# Redesigning a minibinder for a Serratia HTH-domain protein

The target is a DNA-binding protein with an HTH domain, from Serratia.

Target sequence: MNRSKLFERESIFIVLTDNFYLYAGLADLAAGREVLHIDLGASSGIPNLSYNKNIIILIDGLVFLSGNWVGFHSLTGKYPAASIVWLIREETGLLFPCEREGDILLAQKSRPNIVSVFLQQIITLPELLPGDLDVVRPFILTPTEKDILFSLLYGETVLRLARGRKKTLKTIYTHQRSIVTKSGFKSVEFLRHVIFNNKSIFNSQWWWKHVYKR

Starting binder sequence: MEEFIRLLREDGSYFAALYMVRRLRRALEELGPGASPEEVERVVRAVAEEYRAYLERERRRLR

Modelled complex:
Amino acid sequence: MNRSKLFERESIFIVLTDNFYLYAGLADLAAGREVLHIDLGASSGIPNLSYNKNIIILIDGLVFLSGNWVGFHSLTGKYPAASIVWLIREETGLLFPCEREGDILLAQKSRPNIVSVFLQQIITLPELLPGDLDVVRPFILTPTEKDILFSLLYGETVLRLARGRKKTLKTIYTHQRSIVTKSGFKSVEFLRHVIFNNKSIFNSQWWWKHVYKR
Amino acid sequence: MEEFIRLLREDGSYFAALYMVRRLRRALEELGPGASPEEVERVVRAVAEEYRAYLERERRRLR
């Protein structure tokens, strides 16, 4: 116990985004800390970081709109122990892996002074996260909603869903609307757009633990 | 200045907004204390135009 407190790790923040202004604002809030900027599509130029550093990846929630997961996969593949902070935009909904124990959901409309405190504390002991940060609660889908969402992810049409489940089209649309409402997406078409653009993350076993856990 | 403040209110990221405030402040400091009102207005307009362009790009991505 006391020996482990003598070996504090230096933290490095990696802001994964195509938005320079988001990166620059976070770098200002992290004042004096090492903050790196990596574009969402970066497959090369991933820095070689020391084993004794605490690596924190701050990923722009707009990744779900671009669908460009190359940088995320490169960083998490190279640094599997890195802490992940999802920078949430209200417009992208809440379809996130909220049950992953190490991940933090941080709203981009969080108060800058609270975020500055958070960045200082995660540098010291990432397991001791501030309790006053905005924590997005996971939504809960019914078994029917999960089945329909899964079928849509694999490209089934509403018509085939209705026929295969011996349900009316109205019934299937009602379930879709519930999924959209619970996730905070703007529409069923927006949900399908997000799903289609994010195939690499949705095919991960890691992601399916949150959405299709059976 | 009024447009810049309006753009701050429209920004979906307080982190980006913070940076833009600091960018405007730095641009005004570079002019120095002897800058004319016309020079100040030109700088404010230029920064606001950059901010507007950025926010428009973000809005297109959210559609």

Every structure and every shift in binding described here is a computed prediction, not a measurement.

## Design 1: R22H, Y54F

The starting binder is the first template. Its R22 forms a salt bridge with target D28, while its Y54 hydrogen-bonds to target N19 and rests against target Y21. With R22H and Y54F, the binder may well bind far less avidly, by prediction. No reliable pose emerges. Losing either polar link could be responsible, and the template stays.

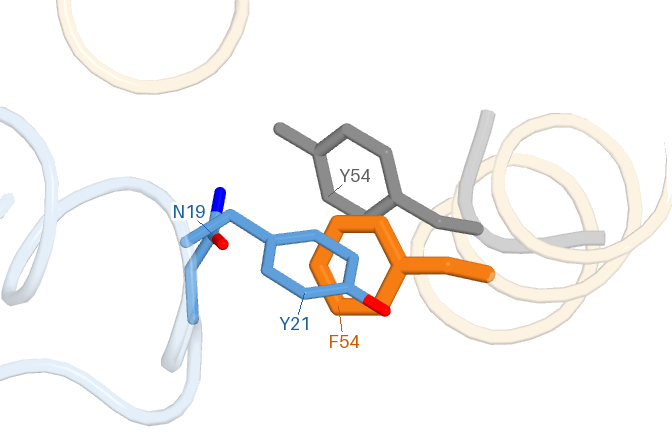
Y54F, with the old side chain in gray, the new one in orange, and target N19 and Y21 in blue. Here and below, any dashes link polar atoms that lie close in one sampled model; only those that persist from model to model count as bonds in the text.

## Design 2: G12H, S13Q, A16V

Binder G12 grazes target R89, Q108 and K109, S13 hydrogen-bonds to target Q108, and A16 touches target Y21. The computed call on G12H, S13Q and A16V is strongly unfavorable for binding. The binder's placement becomes uncertain, perhaps because larger side chains crowd this loop and the start of helix 2.

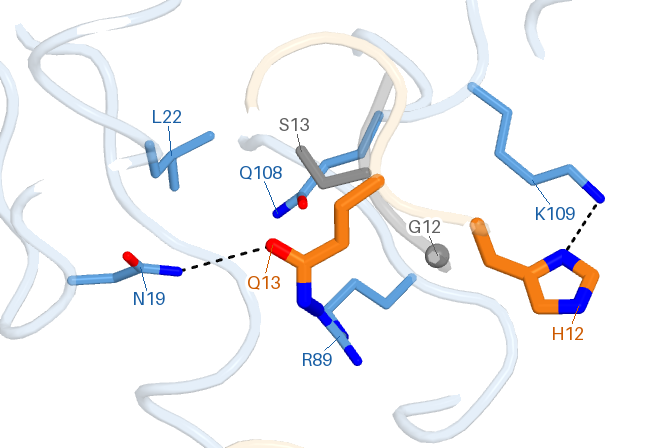
S13Q and G12H with target R89, Q108 and K109.

## Design 3: A16D, L18M, Y19F

On binder helix 2, A16 meets target Y21, L18 meets target L29, and Y19 lies against target F20, Y21 and A24. For this binder, A16D, L18M and Y19F are predicted to hinder binding severely. No dependable complex results. Burying a charge against target Y21 is one possible cause.

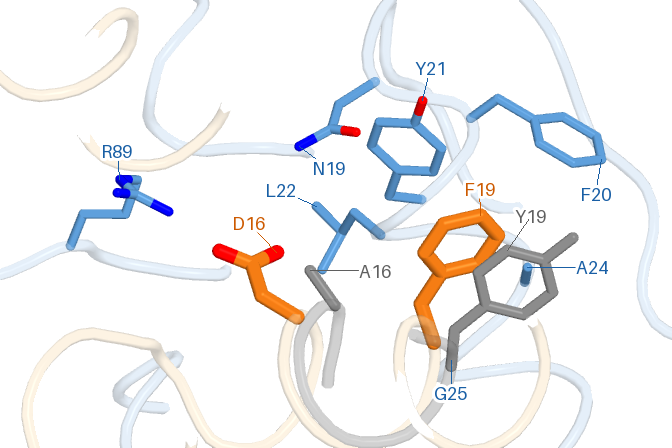
Y19F and A16D with target F20, Y21 and A24.

## Design 4: S13T, R22H, R61K

Binder S13 and R22 make polar links to target Q108 and D28, while R61 only brushes target D18 and L65. With S13T, R22H and R61K, the design likely ranks far below the template in predicted binding. Its pose is unresolved. R22H recurs from design 1, which suggests the salt bridge matters without isolating it.

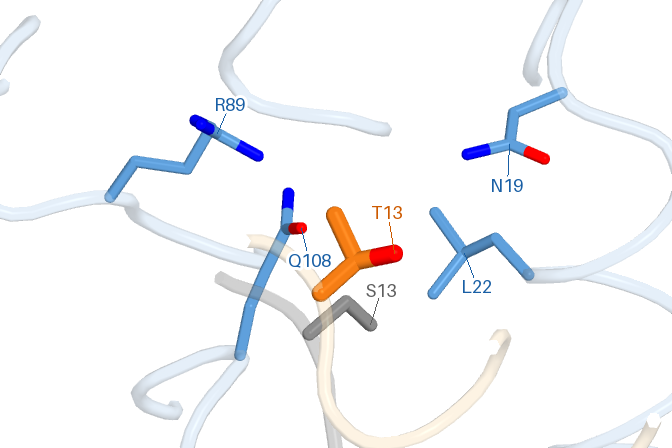
S13T with target N19, L22, R89 and Q108.

## Design 5: Y14R, R61L

Binder Y14 makes a backbone-to-backbone hydrogen bond with target Q108 and touches target K109 and P112. Binder R61 is peripheral. In this model, Y14R and R61L appear to leave the binder about as good at binding, and the template stays.

Binder R14 keeps those contacts and adds a hydrogen bond to the backbone of target K109. Binder L61 skims target L65, and L18 reaches target P112. Position 14 probably tolerates the swap because its bond to target Q108 needs no particular side chain.

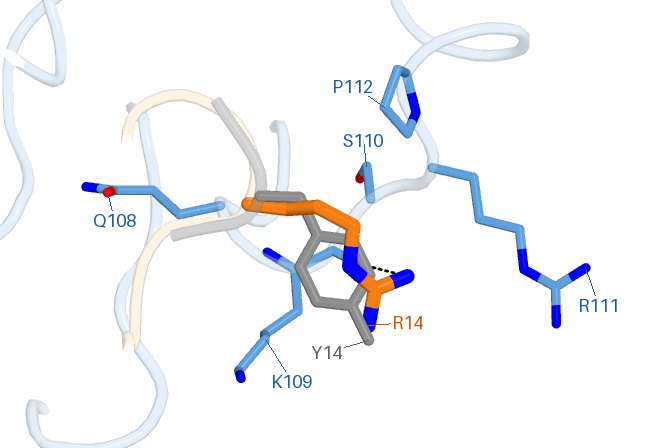
Y14R with target Q108, K109 and P112.

## Design 6: F15M, Y19N

Binder F15 nestles among target L22, G25, L26, L29, Q108 and V115, and Y19 covers target F20, Y21 and A24. F15M and Y19N render the binder far less potent in predicted binding. No trustworthy pose remains, plausibly because both aromatic rings leave a largely nonpolar surface.

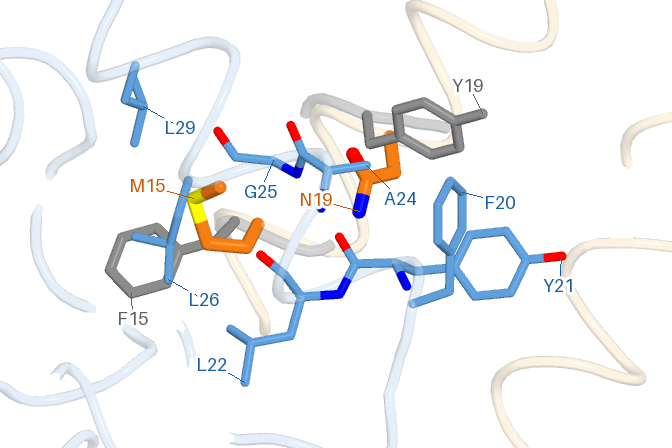
F15M and Y19N, overlaid on the template's pose, with target F20, Y21, L22, L26 and L29.

## Design 7: Y19V, E58Q, L62M

Binder Y19 covers the patch around target Y21. On helix 3, E58 forms a salt bridge with target R89, and binder L62 touches target L62, L65 and E91. With Y19V, E58Q and L62M, the modelled binder may well bind much less avidly. It cannot be placed reliably, and both the lost ring and the lost charge could contribute.

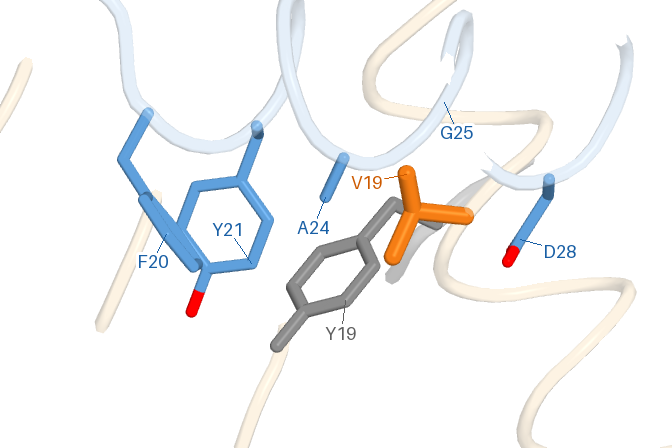
Y19V with target F20, Y21 and A24.

## Design 8: R9G, A46E, R61K

Binder R9 on helix 1 and A46 on helix 3 make no lasting target contact, and R61 grazes target D18 and L65. The computed call on R9G, A46E and R61K is favorable for binding, and all three enter the template.

Binder G9 and E46 likewise lack steady contacts, and K61 grazes the same target residues. The contacts do not explain the gain.

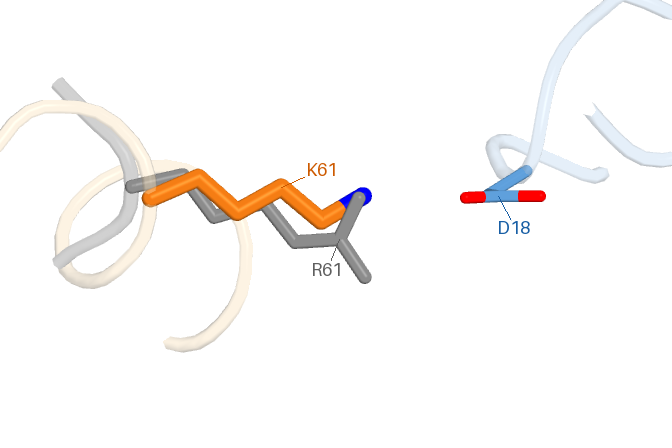
R61K with target D18.

## Design 9: D11W, Y19W

Binder loop residue D11 lightly touches target K109, and Y19 rests on target F20, Y21 and A24. For this binder, D11W and Y19W are expected to hinder binding greatly. The pose is too uncertain to read, and either bulky indole might disturb the fit.

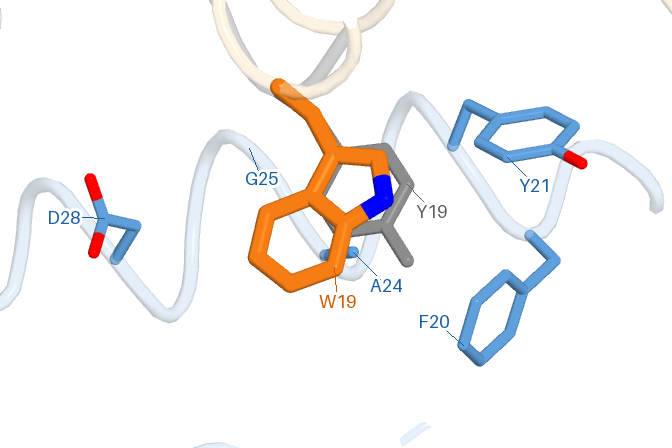
Y19W with target F20, Y21, A24 and D28.

## Design 10: F15V, Y19W

Binder F15 fills the target's leucine-lined pocket, and Y19 covers the neighboring aromatic patch. With F15V and Y19W, the design likely ranks below the template in predicted binding.

Binder V15 no longer reaches target L22 or Q108, and W19 trades target F20 for G25 and D28. Binder L18 shifts from target L29 to P112, S13 loses its hydrogen bond, and R22 loses its packing against target D28. An underfilled pocket beside a larger ring may unsettle the helix. Since Y19W permits a pose here, D11W may have contributed to the larger drop in design 9.

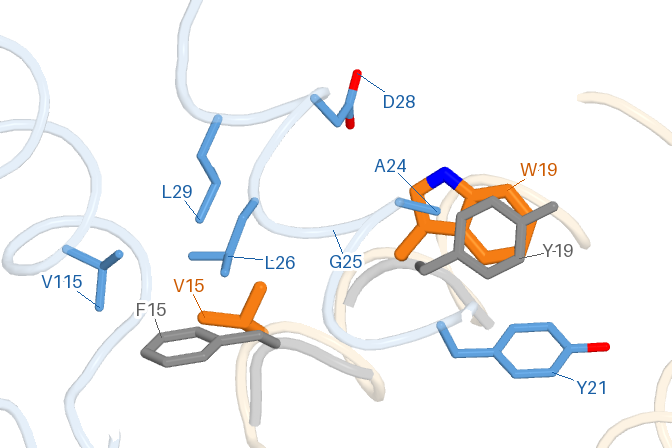
F15V and Y19W with target Y21, L26, D28, L29 and V115.

## Design 11: L18F, E58D

Binder L18 touches target L29, and E58 pairs with target R89. In this model, L18F and E58D appear to leave the binder better at binding, and both join the template.

Binder F18 spans target D28, L29 and P112, while the shorter D58 keeps the salt bridge. The ring's broader coverage is a likely reason, although neither change is tested alone.

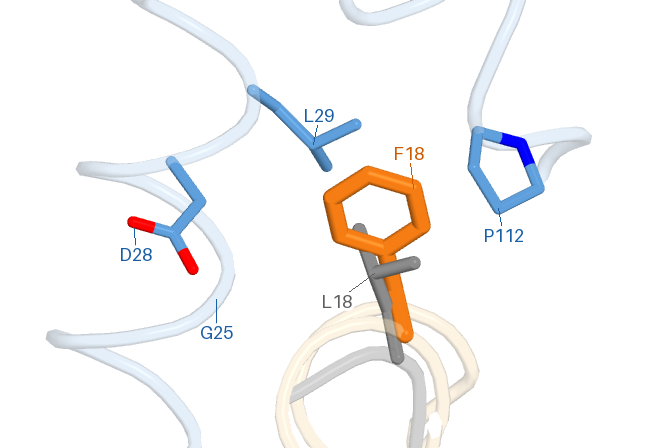
L18F with target D28, L29 and P112.

## Design 12: Y19T, Y54K

Binder Y19 and Y54 both lean on target Y21, and Y54 hydrogen-bonds to target N19. Y19T and Y54K render the binder much less potent in computed binding. No clear binding mode survives, probably because the aromatic packing around target Y21 is stripped away.

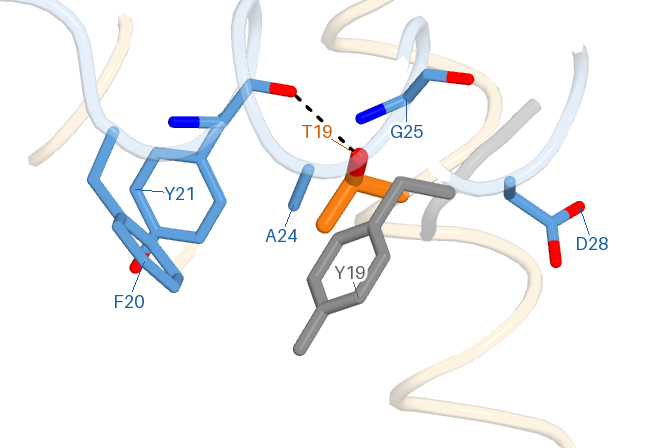
Y19T with target F20, Y21 and A24.

## Design 13: D11Q, F15L

Binder D11 brushes target K109, and F15 sits against target L22, L26, L29, Q108 and V115. With D11Q and F15L, the modelled binder may well bind far less avidly. Its position is poorly defined. Leucine may underfill the pocket, and binder D11 may matter through its charge or by shaping the loop.

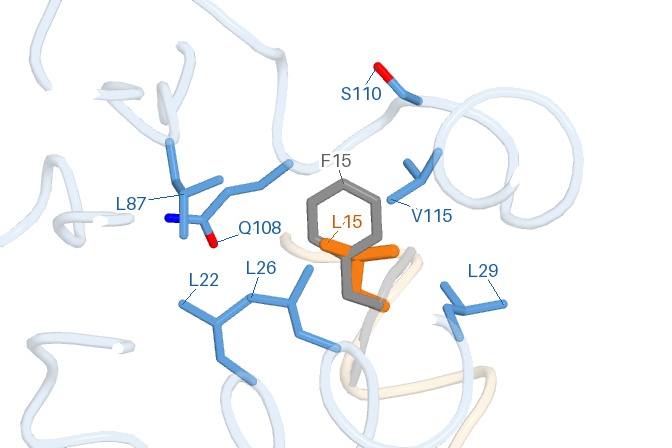
F15L with target L22, L26, L29 and V115.

## Design 14: S13N, K61E

Binder S13 hydrogen-bonds to target Q108, and K61 skims target D18 and L65. The predicted effect of S13N and K61E on binding is strongly unfavorable.

Binder N13 keeps the hydrogen bond, E61 skims only target L65, and F15 exchanges target L29 for G25. These modest shifts hardly explain the drop. Loop crowding or repulsion between binder E61 and target D18 is possible.

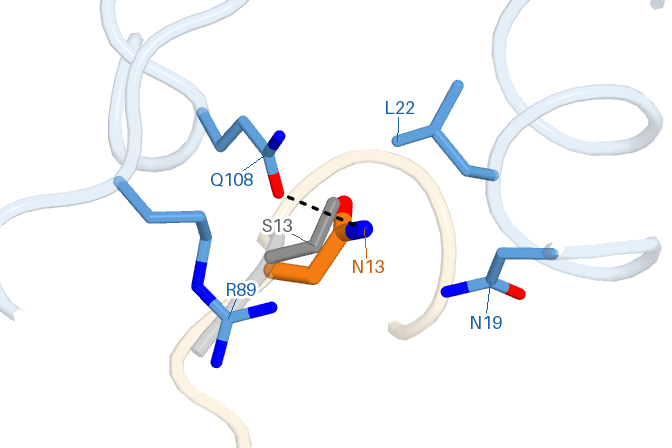
S13N with target N19, L22, R89 and Q108.

## Design 15: Y19M, D58Y

Binder Y19 lies on target F20, Y21 and A24, and D58 pairs with target R89. For this binder, Y19M and D58Y are predicted to hinder binding severely. No credible pose is found. Tyrosine cannot maintain the salt bridge, and flexible methionine may substitute poorly for a flat ring.

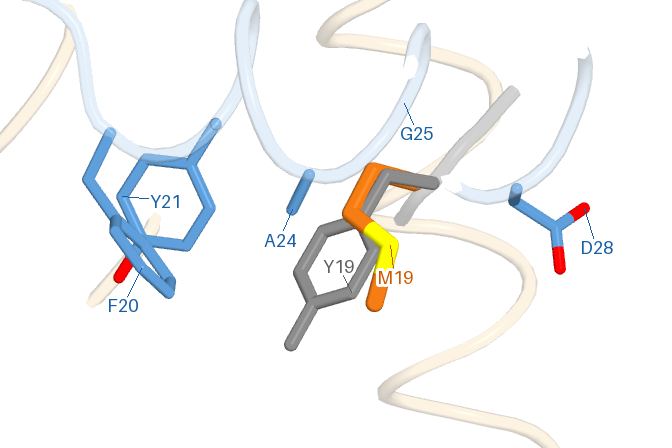
Y19M with target F20, Y21 and A24.

## Design 16: G12A, F15L

Binder G12 grazes target R89, Q108 and K109, and F15 occupies the nonpolar pocket. With G12A and F15L, the design likely ranks below the template in predicted binding.

Binder A12 adds a faint contact with target E91. Binder L15 keeps target L22, L26 and V115 but loses L29 and Q108, consistent with incomplete filling. The drop is milder than in design 13, which also carries F15L, again hinting at a role for binder D11.

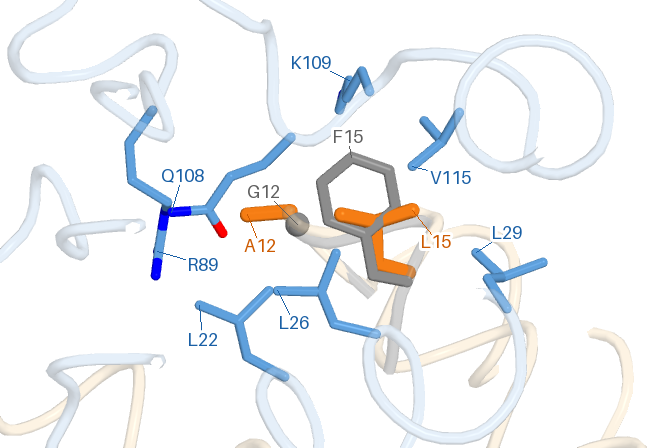
F15L and G12A with target L22, L26, R89, Q108 and V115.

## Design 17: S13N, Y14S, F18L

Binder S13 and Y14 hydrogen-bond to target Q108, Y14 touches target K109, and F18 spans target D28, L29 and P112. In this model, S13N, Y14S and F18L appear to leave the binder far worse at binding.

Binder N13 and S14 retain those contacts, S14 adds hydrogen bonds to the backbone of target Q108, K109 and S110, and F15 gains target G25. Binder L18, however, reaches only target L29. The added bonds apparently cannot offset the lost rings or a possible cost of S13N, which design 14 shares.

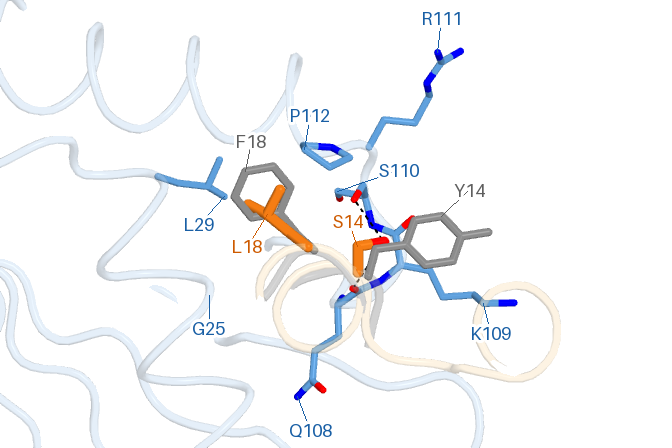
Y14S and F18L with target L29, Q108, K109, S110 and P112.

## Design 18: F15N, R57Q, D58H

Binder F15 fills the pocket, R57 just reaches target Y21, and D58 pairs with target R89. F15N, R57Q and D58H render the binder far less potent in predicted binding. No convincing complex forms, plausibly because a polar amide faces the target's leucines while the salt bridge loses its acid.

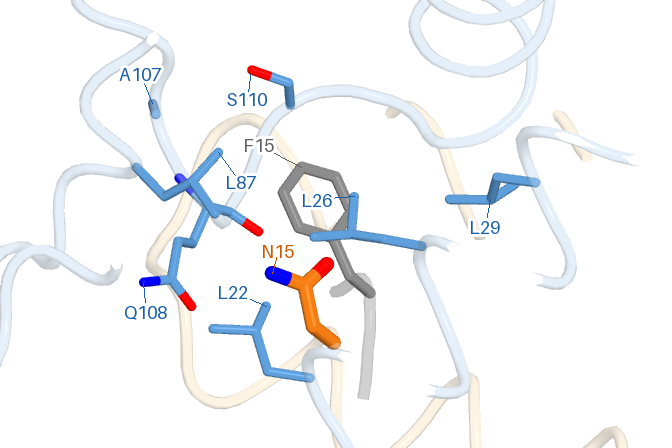
F15N, overlaid on the template's pose, with target L22, L26, L29 and Q108.

## The final design

Design 11 is the best overall, carrying R9G, L18F, A46E, E58D and R61K. Its predicted binding is far better than that of the start, and its interface is modelled with confidence.

Final sequence: MEEFIRLLGEDGSYFAAFYMVRRLRRALEELGPGASPEEVERVVREVAEEYRAYLERDRRKLR

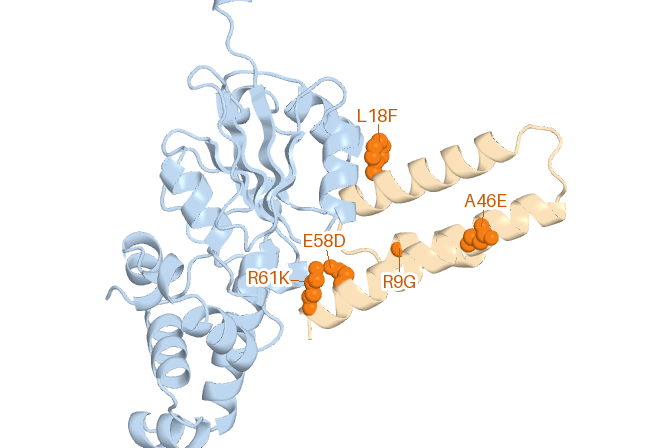
The final complex, with the target pale blue, the binder pale orange, and side chains that differ from the start as orange spheres.

## What this target wants from a binder

The predictions favor an aromatic face on binder helix 2: F15 in the pocket of target L22, L26, L29 and V115, F18 across target D28, L29 and P112, and Y19 on target F20, Y21 and A24. Binder A16, M20, E50 and Y54 complete the packing around target Y21.

Around this core, they favor an arginine at binder position 22 for target D28, an acid at 58 for target R89, and a hydrogen bond from Y54 to target N19. The binder loop does best with D11, G12 and S13 intact near target Q108 and K109. Position 14 binds target Q108 through its backbone and accepts arginine as well as tyrosine.

The predictions disfavor smaller or polar residues at binder position 15, every tested replacement of Y19, extra bulk in the loop, and the loss of either salt bridge. Extra hydrogen bonds do not guarantee a gain. Because every design combines changes, these preferences for single positions remain inferences.